The target was the TransThyretin-Related family domain from Caenorhabditis elegans.

Target sequence: MHFFLRLVFLIYGLQALTKFRFTGEFKCKHKFLRSHVVVYEDDEVFDNVISKHHYVFHTNAPHMYLVEAEDTNDGLPKFLDSYFELYMIIVHDCTDNGKYKLLTVDLGSYYIKDGQYDETRNIDLNNAGEWTNEVIGTKAMVMSKIFIFNV

Starting minibinder sequence: MRLNRKQTIETLQKMSDDELEQVADIAMTQFRANGIGPGDILSEDELAEYIRYAVALVLIIEAKKKQQ

Here is the predicted structure of the unmutated complex.
Amino acid sequence: MHFFLRLVFLIYGLQALTKFRFTGEFKCKHKFLRSHVVVYEDDEVFDNVISKHHYVFHTNAPHMYLVEAEDTNDGLPKFLDSYFELYMIIVHDCTDNGKYKLLTVDLGSYYIKDGQYDETRNIDLNNAGEWTNEVIGTKAMVMSKIFIFNV
Amino acid sequence: MRLNRKQTIETLQKMSDDELEQVADIAMTQFRANGIGPGDILSEDELAEYIRYAVALVLIIEAKKKQQ
């Protein structure tokens, strides 16, 4: 009986909730900045949103941001997959004409753990990324994996 | 650093009127971004998380301003 209970605890101990806190400054020459941020986990076929919310920032300088994310590995992370590959999508109006650009920022790989990563990243938004028709400030801003177009 | 409920309340009690307005503006912006309208009902826990987040962001903004 107690060996079975120890095995159950080992299985639960292998399922980890990995938390992320990304913060820093969006560098932008404009006094007023609008941005919309989502964090994804990169998968081979279908990326998943792992940010807790869609995050929208209407800021005067300093253009600080805070994004919180979390993910749970479904399997046995020690044996099958020991890391997350993350990226951030930023739709913003830090452009010469005030129209929106979409910037993809590689956040790198993170070892799966039961705990939290705290990351500070200052990101230069000035005219960064590609022109987009995405709408800032609504849940309808859904950014799927664009693997076909950016591999 | 993640604020707990007690730390969030204590911070709110110390904030100026301008800081409290900023907390409200951040929270309302996140509500709209996440499809939460004026007629929607948030649980106490959901509301507390949005307020904790907004307070944390205001503290980050104010800390940055002091460095400049």

All structures were modeled, and the effects on binding are estimates drawn from them, untested by experiment.

The first candidate combined L to T at position 57 with I to L at position 60, and was predicted to hold the target far less tightly than the starting design. In the binder's third helix, L57 had packed against target F57, M64 and Y65, and I60 against M64 and L66. The candidate had no reliable pose. Small, polar threonine probably suited this hydrophobic patch poorly, although the two substitutions were not separated.

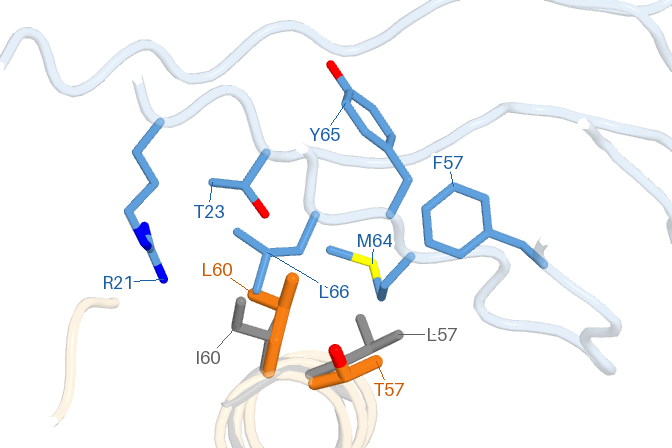
L57T and I60L laid onto the earlier pose near target F57, M64, Y65 and L66, with old side chains gray, new ones orange and target residues blue. Each close-up shows one of several predicted models, with close polar atoms joined by dashes; the text goes by what most predictions agree on, which may be fewer bonds.

According to the prediction, N to M at position 34 with K to M at position 64 gave much worse binding than the starting design. N34, in the second helix, had rested on target H53 and hydrogen-bonded to the H54 backbone. K64, in the third, had formed a salt bridge with target E25 and lain against P62 and M64. Methionine can replace neither polar interaction, and either loss might explain why no dependable pose emerged.

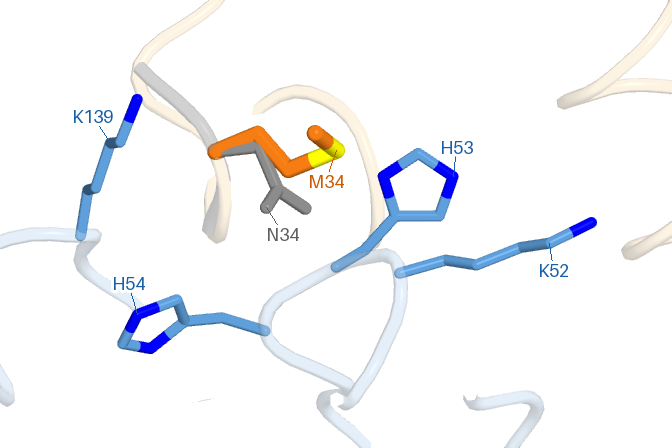
N34M laid onto the earlier pose near target H53 and H54.

The substitution of E to D at position 49 improved predicted affinity. In the third helix, E49 had only grazed target K52, whereas D49 formed a salt bridge with it, despite lying near the like-charged E68. The shorter side chain presumably positioned its carboxylate more favorably. This candidate became the working design.

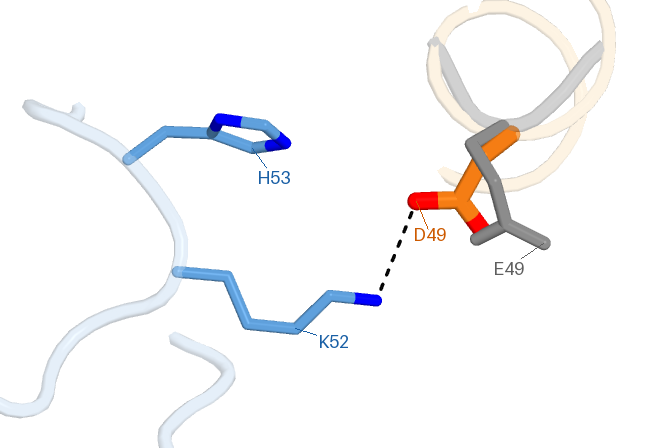
E49D near target K52 and H53.

Modeled binding with Y to N at position 50 worsened sharply. Y50 had both packed against target H53 and hydrogen-bonded to it. N50 kept no stable contact, and the binder shifted. Asparagine can form hydrogen bonds, but apparently lacked the reach and broad surface of the aromatic ring.

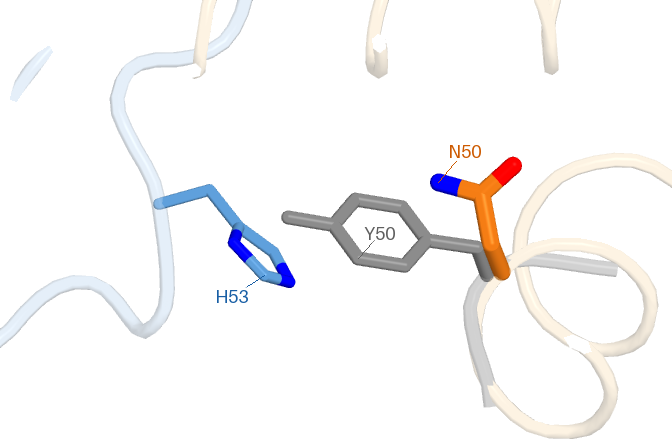
Y50N near target H53.

Changing I to F at position 61 made the binder hold less tightly in the prediction. I61, in the third helix, had packed against target M64, and F61 touched both M64 and P62. The added contact does not explain the decline, though the rigid ring may have fitted less comfortably.

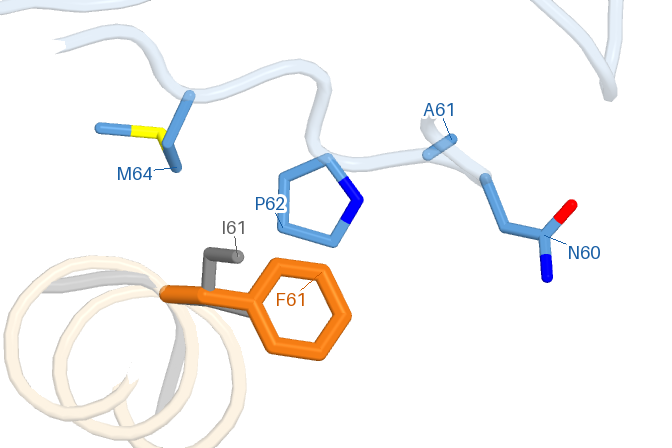
I61F near target P62 and M64.

The candidate with D to A at position 49 was predicted to bind far worse than the working design. Alanine has no charge with which to continue the salt bridge to target K52, and no reliable pose was found. That attraction seemed to outweigh any repulsion from target E68.

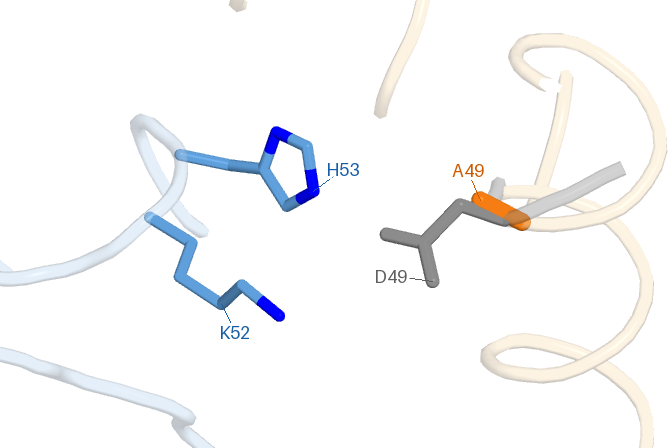
D49A near target K52 and H53.

Pairing D to N at position 49 with Y to R at position 50 greatly weakened computed affinity. The pair removed the charge facing target K52 and the ring against H53, leaving the binder's placement uncertain. Arginine also brought a positive charge toward K52, but the individual effects could not be distinguished.

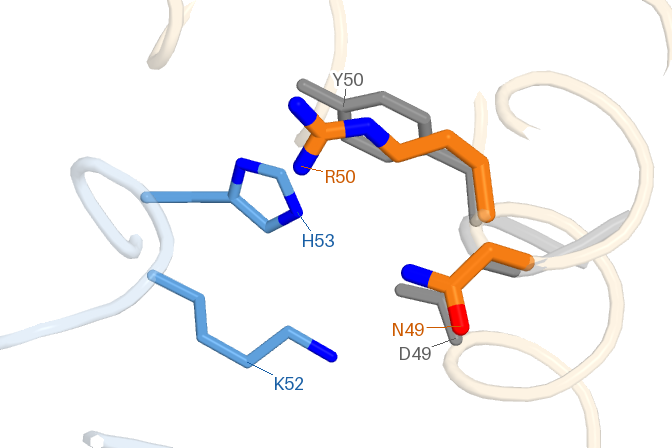
D49N and Y50R laid onto the earlier pose near target K52 and H53.

Predicted binding with N to I at position 34 fell steeply. In the working design, N34 packed against target H53 and H54 and hydrogen-bonded to the H54 backbone. Isoleucine is similar in size but lacks the amide, so the absence of a convincing pose suggested that this site needed polar chemistry.

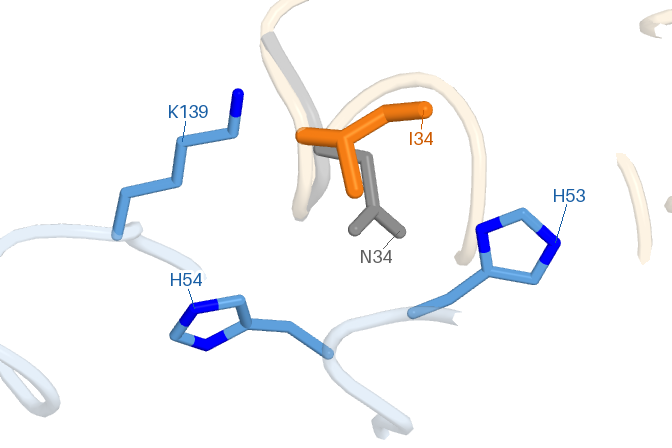
N34I laid onto the earlier pose near target H53 and H54.

Together, D to F at position 49 and Y to K at position 50 left the modeled binder much less able to hold the target. No trustworthy pose remained. Phenylalanine could not form the salt bridge with target K52, and flexible lysine was probably a poor replacement for the ring on H53, though their shares of the loss were unresolved.

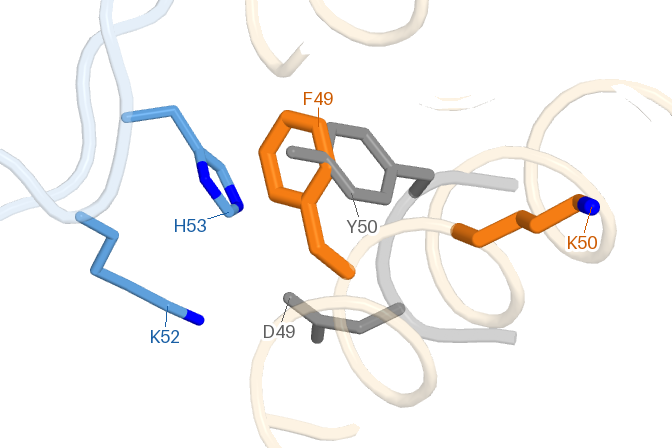
D49F and Y50K laid onto the earlier pose near target K52 and H53.

According to the prediction, L to E at position 57 bound far worse than the working design. L57 had nestled among target F57, M64, Y65 and L66, while the glutamate candidate found no dependable placement. Burying a carboxylate among nonpolar side chains costs it its surrounding water, which was the likely obstacle.

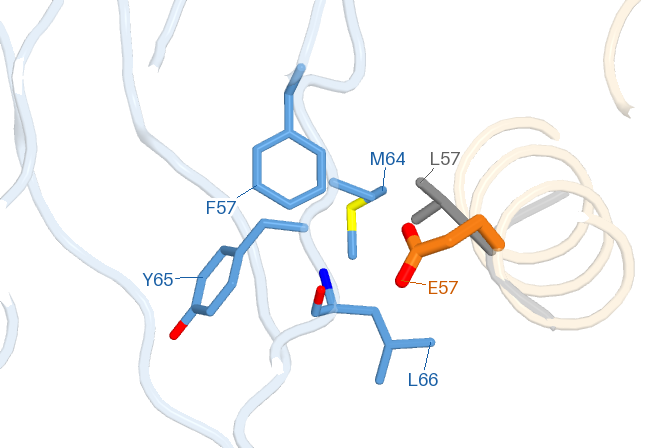
L57E laid onto the earlier pose near target F57, M64, Y65 and L66.

Combining D to E at position 49 with R to Y at position 52 markedly reduced expected affinity. E49 retained the salt bridge to target K52, but Y52 made no lasting contact, losing the bridge from binder R52 to target E68. Binder R2 paired with E68 instead, without making up the difference. Since E49 alone, in the starting design, had been less costly, the loss of R52 probably contributed.

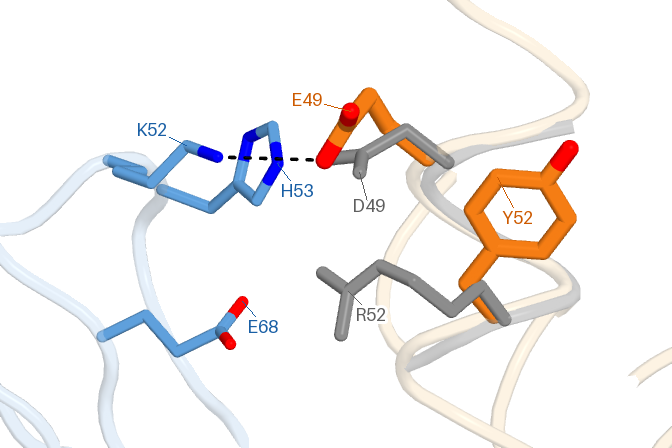
D49E and R52Y near target K52, H53 and E68.

Computed binding with N to Y at position 34 worsened greatly. Tyrosine still packed against target H54, but lost the hydrogen bond to its backbone and the contact with H53. A polar group alone was apparently insufficient, and asparagine's short reach seemed to matter too.

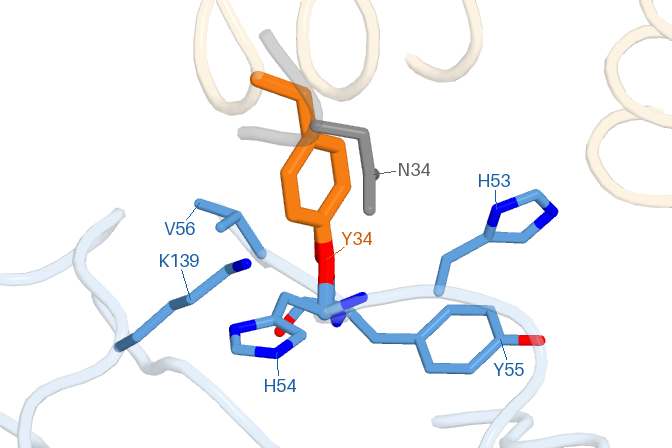
N34Y near target H53, H54 and V56.

Replacing Q with M at position 30 made the predicted hold much weaker. From the second helix, Q30 had hydrogen-bonded to the backbone of target V56, a strand residue. Methionine has similar length but no amide, and the lack of a reliable pose suggested that this bond helped anchor the helix.

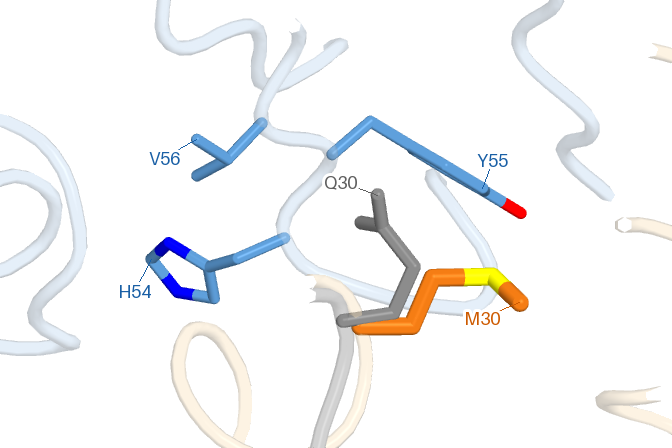
Q30M laid onto the earlier pose near target H54, Y55 and V56.

The candidate with R to K at position 52 was predicted to bind far worse than the working design. Binder R52 had bridged to target E68 despite the nearby positive charge of target K52. The new lysine kept the charge but made no persistent contact, suggesting that arginine's longer reach and broad guanidinium group were needed.

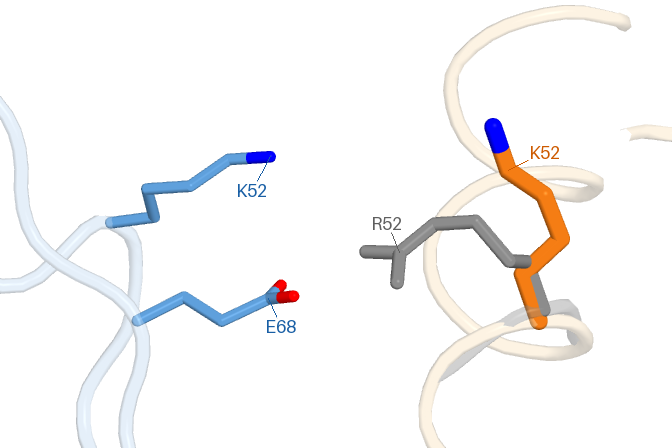
R52K in the binder near target K52 and E68.

Introducing E to L at position 19 with I to L at position 60 raised predicted affinity. Position 19, in the second helix, had no stable target contact before or after. At position 60, leucine kept the packing against target L66 and exchanged M64 for T23. Its different branching may have fitted better, but an indirect effect of L19 could not be excluded. Both substitutions entered the working design, and their success cast further suspicion on T57 in the first candidate.

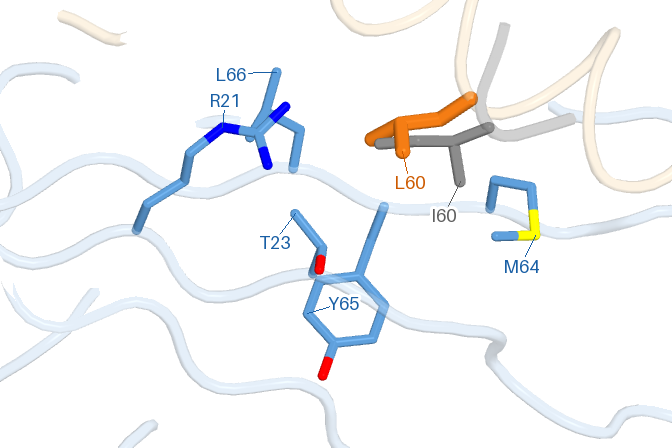
I60L near target T23, M64 and L66.

Modeled binding with A to E at position 56 improved. In the third helix, A56 had scarcely reached target R21 and L66, whereas E56 formed a salt bridge with R21. This apparently outweighed its proximity to the negative target E68 and two lost packing contacts, binder N34 with target H53 and binder L60 with target L66. The substitution was carried forward.

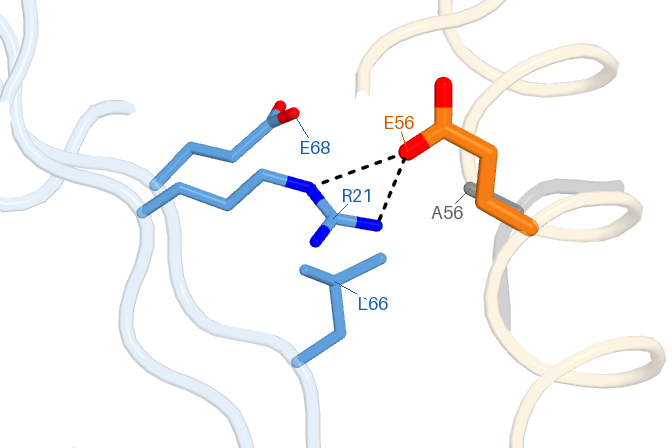
A56E near target R21, L66 and E68.

With R to L at position 32, the binder was predicted to hold about as tightly as before. Neither side chain at this second-helix position made sustained contact with the target, which probably explains why removing the charge mattered so little. The working design kept R32.

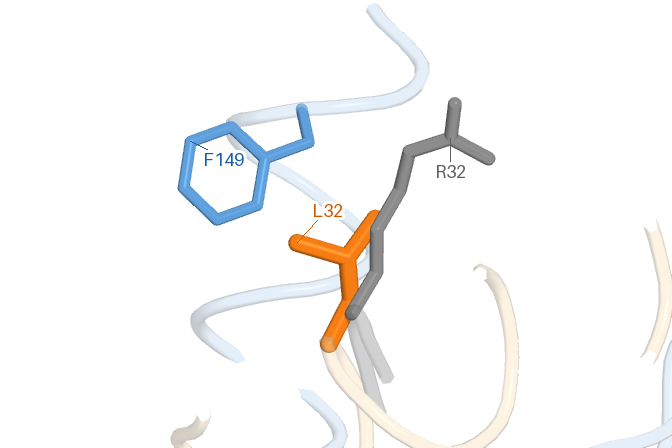
R32L near target F149.

The best design therefore carried E to L at position 19, E to D at position 49, A to E at position 56 and I to L at position 60. It was predicted to bind far better than the starting design, with a confidently modeled interface.

Final sequence: MRLNRKQTIETLQKMSDDLLEQVADIAMTQFRANGIGPGDILSEDELADYIRYAVELVLLIEAKKKQQ

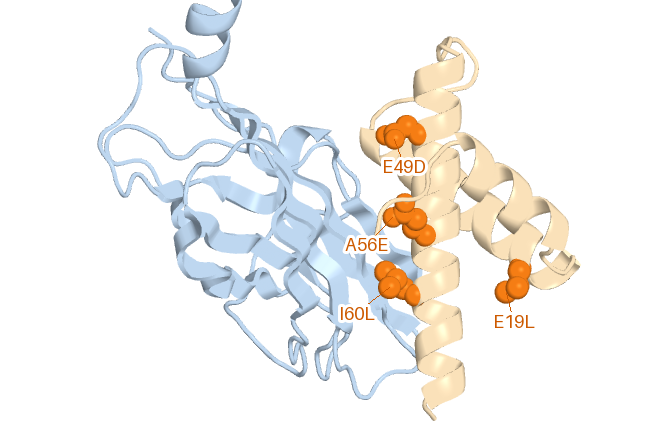
The final complex, with the target pale blue, the binder pale orange and side chains that differ from the start as orange spheres.

The predictions favored a nonpolar core along the binder's third helix. L57 lay against target F57, M64, Y65 and L66, and isoleucine was preferred to phenylalanine at position 61, beside P62 and M64. L60 met target T23, though its benefit was seen only alongside L19. Y50 supplied a ring and a hydrogen bond to target H53, and the unvaried Y53 packed against Y55 and L66. In the second helix, the amides of Q30 and N34 were favored for bonding to the target backbone at V56 and H54.

Around these contacts, the models favored complementary charges of suitable reach: binder D49 with target K52, R52 with E68, and E56 with R21. Binder K64 also paired with target E25, but was never changed alone. The predictions argued against placing a charge at position 57, removing the acid at 49 or the ring at 50, replacing either amide with a hydrophobic or bulky side chain, and treating lysine as equivalent to arginine at 52.